# Side-chain edits in a minibinder for KhpA

The target was the bacterial RNA-binding protein KhpA.

Target sequence: MKELVEYIAQSLVDHPDQVRVTEEISDDQIKFRLSVAPEDLGKVIGVGGQVIHSIRNVVQAGGLKENKRVQIEAVKGGSDLVSN

Starting minibinder sequence: SGEIVALLKEIKEDPLLRPLGEALEEVFEDIIDDGEVDGDPEDEDERKSAAFLRGAQFLYAPVHAAKARNQ

Modelled complex:
Amino acid sequence: MKELVEYIAQSLVDHPDQVRVTEEISDDQIKFRLSVAPEDLGKVIGVGGQVIHSIRNVVQAGGLKENKRVQIEAVKGGSDLVSN
Amino acid sequence: SGEIVALLKEIKEDPLLRPLGEALEEVFEDIIDDGEVDGDPEDEDERKSAAFLRGAQFLYAPVHAAKARNQ
């Protein structure tokens, strides 16, 4: 499922090399954090959240198979960057 | 249902979208394999199929536009 989220996001953005997806799995949910270049954030969210809700809907079908709820959060790349 | 199969066929026929259609088809096959038969009367299988169809339908246009822009 993580690879599908990555693929869709990379297809939508102008900076596919900055797309990062992390997956946090708990007993009852899977949370994907989708990081994209700041100028690409609107492209993965879409008007009224239509695009990110659509991504969630597709991966949610897979998550229900495992009895887990799926959440997707889109964040700006570099906002998580600490001085390394 | 046959709506999902038709949508996936349409997506895979477009050279710009074929990899998307293949990735979506893998997810759909996982949904079917956990069901006993097509048209399983369990409401949860129908909800999974409806959510998948809705998501895939809305992803078609923005992904196509983005791929066409990169041509």

All structures and binding effects described here were predicted by computation, not measured.

## A23L+D34A

The predicted effect of A23L+D34A, both in binder helix 2, was positive relative to the starting design. A23 had only grazed target L4, whereas the longer leucine lay against target E3, L4 and Y7. D34A gave up a contact with target K65. Elsewhere, binder L24 reached target L4, and binder F58 reached target V51 and S54. Broader nonpolar packing may have helped, but neither edit could be credited alone. This variant became the parent, the best design so far and the basis for comparison.

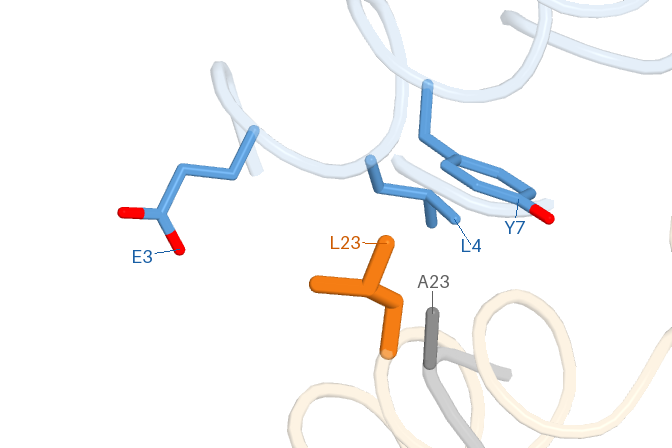
A23L beside target E3, L4 and Y7, with the old side chain in gray, the new one in orange and target residues in blue. Each close-up shows one of several predicted models, with close polar atoms joined by dashes; some don't hold up in repeat predictions, and the text doesn't count them.

## F58N+V63N

F58N+V63N, in binder helix 3, had a strongly negative predicted effect. In the parent, F58 covered target Q50, V51 and S54, and V63 met target L12. The variant could not be placed reliably on the target. Asparagine's polar amide probably made a poor substitute for hydrophobic surface at one or both sites, and the parent was kept.

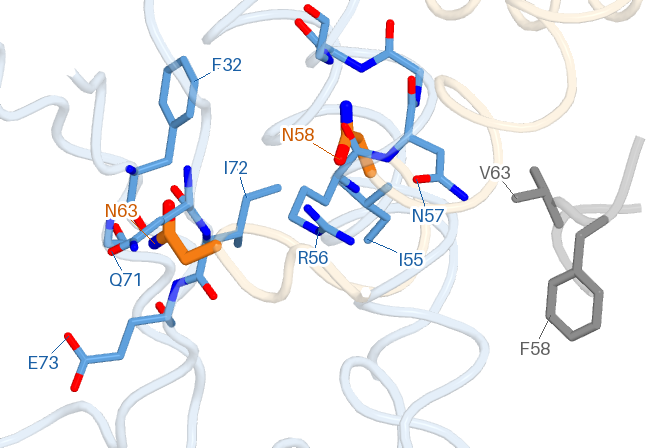
F58N+V63N laid onto the parent's pose, with target residues including I55, N57 and V58.

## A66S

For A66S, late in binder helix 3, the predicted effect was strongly negative. A66 had lightly touched target S11 and L12, and the serine variant gave no dependable binding pose. A hydroxyl may have been unwelcome beside the target leucine, although so light a contact did not explain the size of the effect. Alanine stayed.

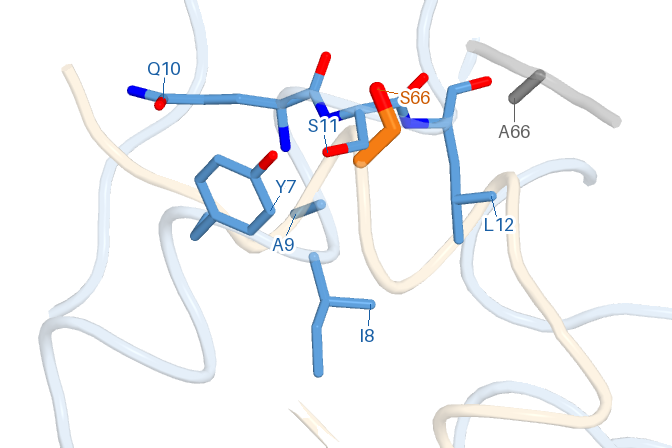
A66S laid onto the parent's pose, with target residues Y7 through L12.

## L23K

L23K left predicted binding about unchanged. Lysine kept the contact with target Y7 but no longer packed against target E3 and L4, while binder L20 and L24 lost target I8 and L4, respectively. In exchange, binder L20 made a backbone hydrogen bond to target Y7, and binder R69 formed a salt bridge with target D14. These gains may have offset the lost packing. The parent retained leucine.

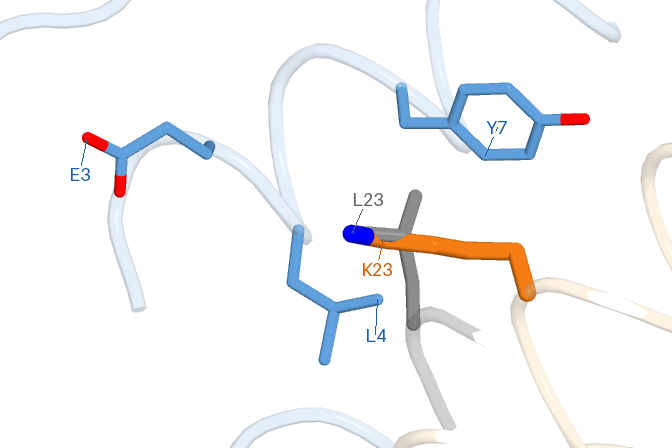
L23K with target E3, L4 and Y7.

## F52I

The predicted effect of F52I, in binder helix 3, was negative. The phenylalanine ring had rested on V58 in a target helix, and with isoleucine the binder's placement became uncertain. Since both side chains are hydrophobic, the ring's reach or flat shape probably mattered. The edit was dropped.

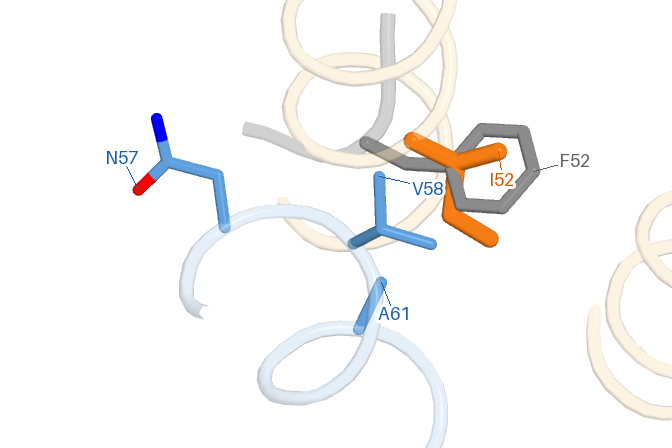
F52I with target N57, V58 and A61.

## A56W

A56W, one turn farther along helix 3, had a negative predicted effect. Alanine had just reached target V58, and no reliable pose emerged for the variant. The bulky indole may have needed more room than this site offered, so the parent stood.

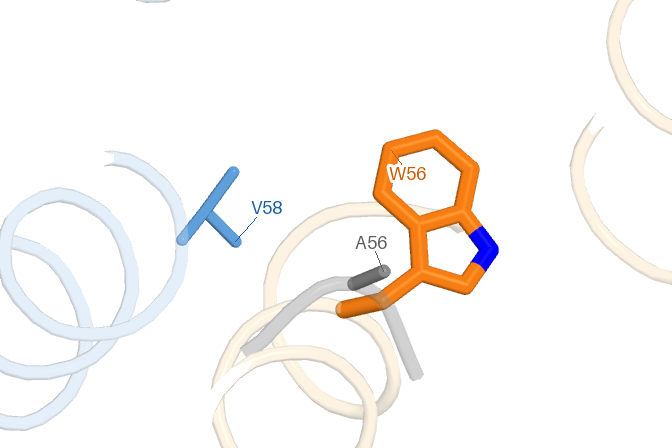
A56W with target V58.

## D30E

With D30E in binder helix 2, the predicted effect was neutral. Aspartate had brushed target K65, and glutamate, one methylene longer, packed against it. Closer contact with the same charge brought no evident advantage, and the edit was not carried forward.

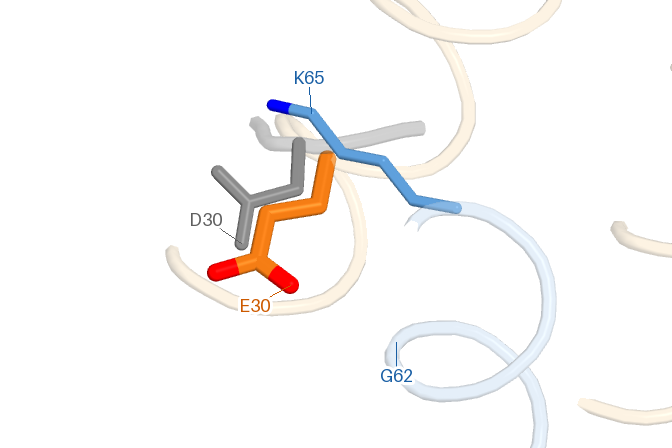
D30E with target G62 and K65.

## E44L

E44L, early in binder helix 3, made little predicted difference. Neither glutamate nor leucine held a persistent contact with the target, so the added hydrophobic surface apparently had no partner. The parent kept E44.

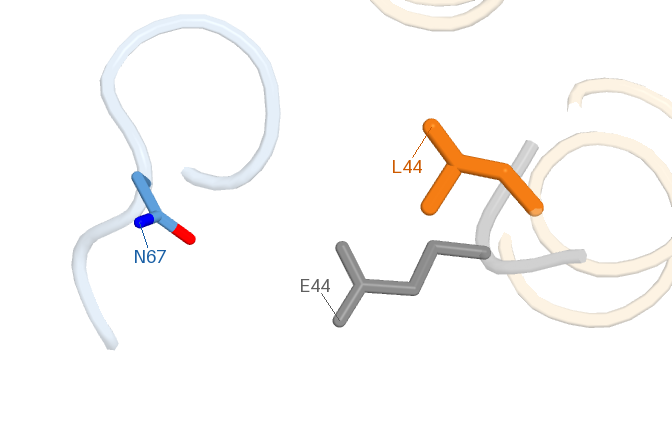
E44L with target N67.

## A56S

The predicted effect of A56S was negligible. Serine skimmed target V58 as alanine had, while binder V27 gained target M1 and binder L59 lost target V58. Taken with A56W, this suggested that small size mattered more than polarity at binder position 56. Alanine was retained.

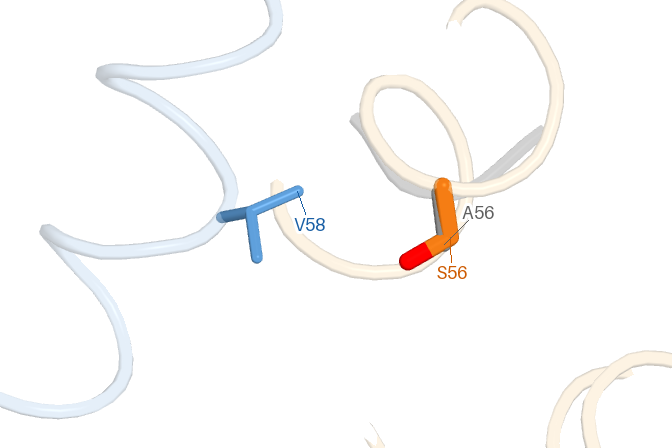
A56S with target V58.

## D40V+K48A

D40V+K48A, in a binder loop and helix 3 respectively, had a positive predicted effect. D40 had made no lasting target contact, but valine settled against target L64. Meanwhile, shortening K48 to alanine reduced its packing on that same leucine to a light touch. Target L64 thus traded a charged neighbour for a nonpolar one, plausibly a better match, though the two edits were not separated. The variant became the parent.

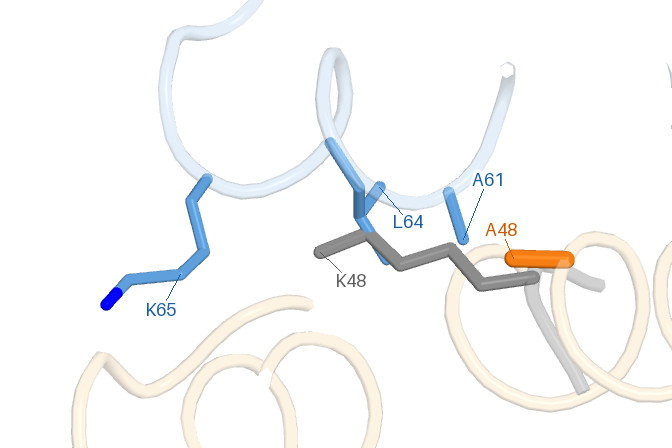
K48A with target A61, L64 and K65.

## P62V

For P62V, in binder helix 3, the predicted effect was positive. Proline had scarcely reached target L12, whereas valine packed against it. Binder A48 also gained target A61 and binder V63 gained target S11, while binder L59 lost target V58. The benefit may have come from covering the target leucine, or from restoring the backbone NH that proline cannot supply to a helix. V62 was carried forward.

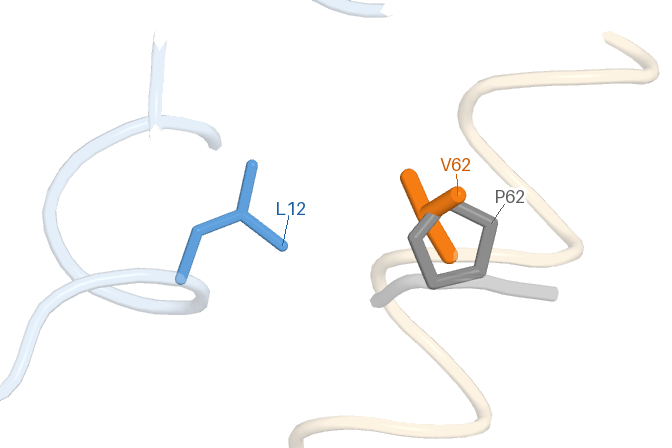
P62V with target L12.

## D45V

D45V, early in binder helix 3, had a strongly positive predicted effect. Both aspartate and valine only grazed target L64, and binder E44 lost a contact with that residue, so the contacts did not explain the gain. One possibility was that removing a charge near the leucine lowered the cost of displacing water. This variant became the parent.

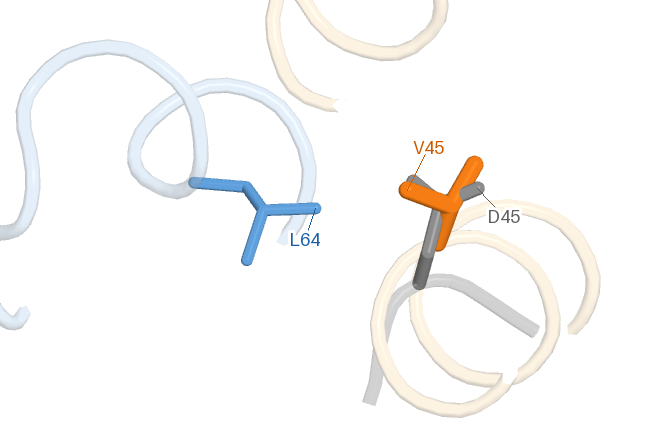
D45V with target L64.

## F52D+R69M

The predicted effect of F52D+R69M, both in binder helix 3, was strongly negative. In the parent, F52 lay on target V58, while R69 had no stable target partner. The variant yielded no trustworthy pose and was discarded. A carboxylate facing a valine was a likely cause, consistent with the sensitivity seen for F52I, but a contribution from R69M could not be excluded.

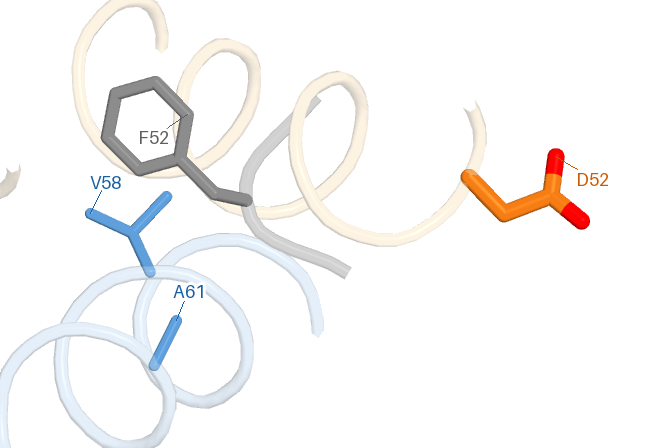
F52D laid onto the parent's pose, with target V58 and A61.

## L23R+A66W

L23R+A66W changed binder helices 2 and 3, with a strongly negative predicted effect. Where leucine had packed against target E3, L4 and Y7, arginine only brushed E3 and Y7. Tryptophan met target V13 in place of alanine's partner L12, which binder V63 picked up. Binder L20, L24 and K67 lost their packing on target I8, L4 and Y7, respectively.

Because lysine had been tolerated at binder position 23, positive charge alone seemed an unlikely explanation. The tryptophan's bulk may have shifted the binder along this target helix, though that edit was not isolated. Neither edit was kept.

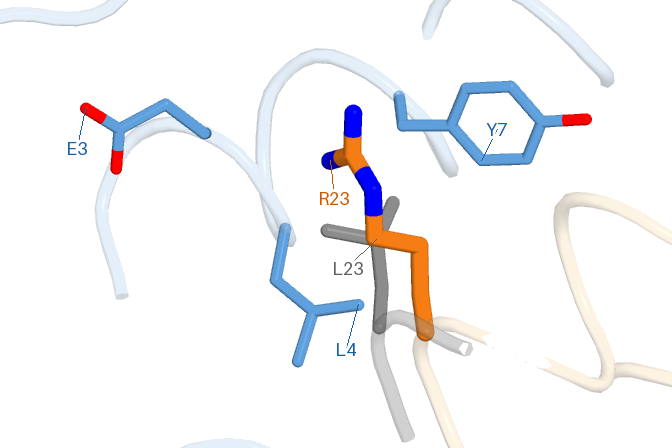
L23R with target E3, L4 and Y7.

## L23V+R69P

For L23V+R69P, the predicted effect was negative. The shorter valine held target L4 but not E3 or Y7, and binder position 69 had no regular target contact before or after. Binder L20 lost target I8, although binder V45 and L59 gained packing on target L64 and V58, respectively. Both new residues suit helices less well than those they replaced, so either altered packing or weaker helices could have contributed. The parent remained in place.

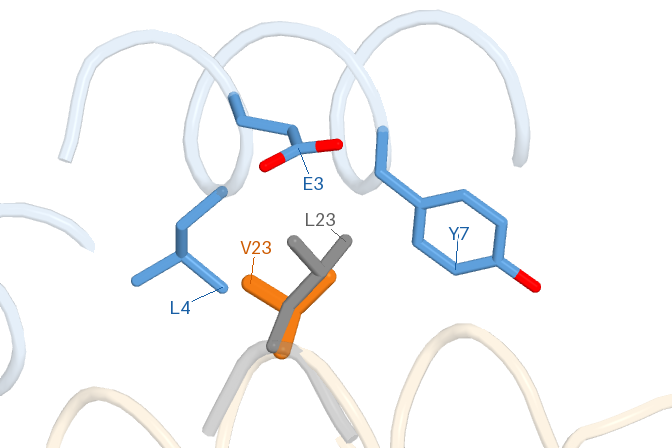
L23V with target E3, L4 and Y7.

## A34T

A34T, in binder helix 2, had a negative predicted effect. In this parent, alanine fitted against both L64 and K65 of the target, whereas threonine kept only L64. Its branched, polar side chain may have fitted this spot or the helix less well than a methyl group. A34 stayed.

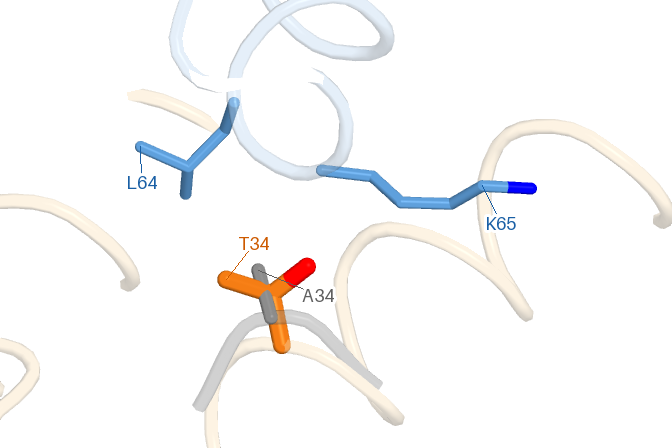
A34T with target L64 and K65.

## L59Y

The predicted effect of L59Y, in binder helix 3, was strongly negative. Leucine had bridged target helices by contacting I8, S54 and I55. Tyrosine kept target I8, reached L12 and formed a hydrogen bond to S11, but gave up S54 and I55. Binder A66 also lost target L12. The new hydrogen bond apparently could not compensate for the larger ring's poorer fit, and leucine was retained.

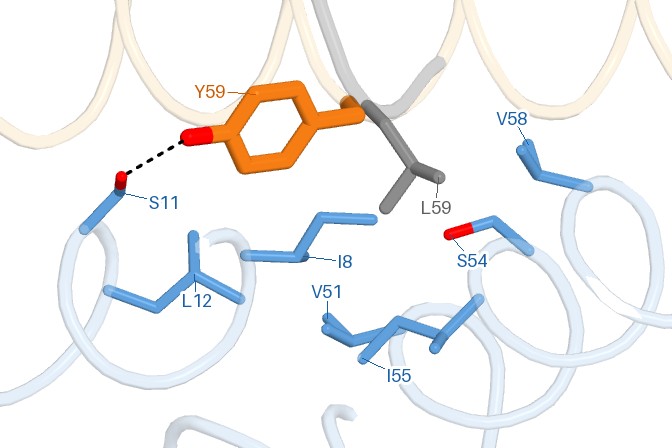
L59Y with target I8, S11, L12, V51, S54, I55 and V58.

## V27A+L59G

V27A+L59G shortened side chains in binder helices 2 and 3, and its predicted effect was negative. V27 had lightly touched target M1, L4, V58 and G62, and alanine still brushed L4 and G62. Glycine lost all of the leucine's packing on target I8, S54 and I55. Binder I31 gained target G62 and binder V63 gained target I8, perhaps softening the loss. The missing leucine was a plausible cause, but the edits were not tested separately. The parent was kept.

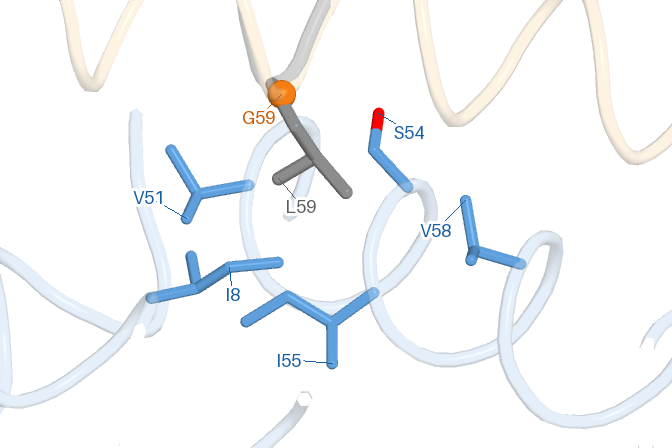
L59G with target I8, V51, S54, I55 and V58.

## A23L+D34A+D40V+D45V+K48A+P62V

The best design overall was the parent established by D45V, carrying A23L+D34A+D40V+D45V+K48A+P62V. Relative to the start, the combined predicted effect was strongly positive, and the interface was modelled with confidence.

Final sequence: SGEIVALLKEIKEDPLLRPLGELLEEVFEDIIDAGEVDGVPEDEVERASAAFLRGAQFLYAVVHAAKARNQ

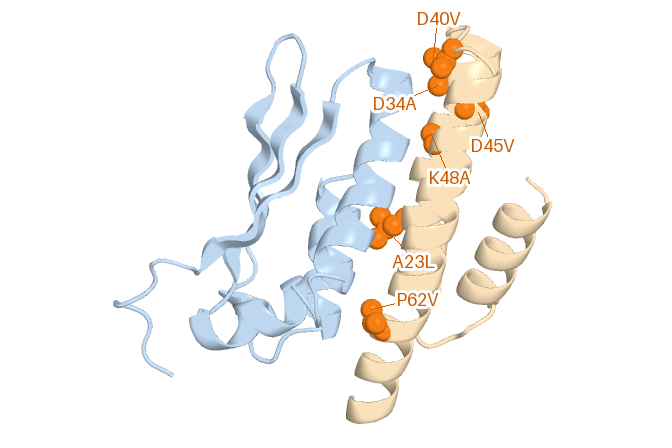
The whole final complex, with the target in pale blue, the binder in pale orange and side chains that differ from the start as orange spheres.

## What the predictions favored against KhpA

The predictions favored a largely hydrophobic face, built from binder helices 2 and 3, lying across the target's helices. At its center, they preferred an aromatic F52 against target V58 and an aliphatic L59 against target I8, S54 and I55. Beside these, the binder's F58 ring covered target Q50, V51 and S54.

Along the target's first helix, nonpolar binder P19, L20, L23 and L24 together covered L4, Y7 and I8, although position 23 also accepted lysine. Compact binder V62, V63 and A66 met target S11 and L12, and binder K67 made a hydrogen bond to target Y7.

Around target A61 and L64, the favored designs placed nonpolar side chains at binder I31, A34, V40, V45 and A48, most of them replacing charged residues. Acidic residues remained beside target K65, where binder D30 made contact and binder D33 formed a salt bridge.

The predictions disfavored extra bulk at binder positions 56 and 59, loss of the ring at 52, and even small polar replacements for alanine at 34 and 66. Paired edits gave less certain warnings against asparagine at 58 or 63, glycine at 59 and proline at 69. Overall, they favored nonpolar side chains sized to their sites, since added hydrophobicity or a new hydrogen bond did not by itself ensure better predicted binding.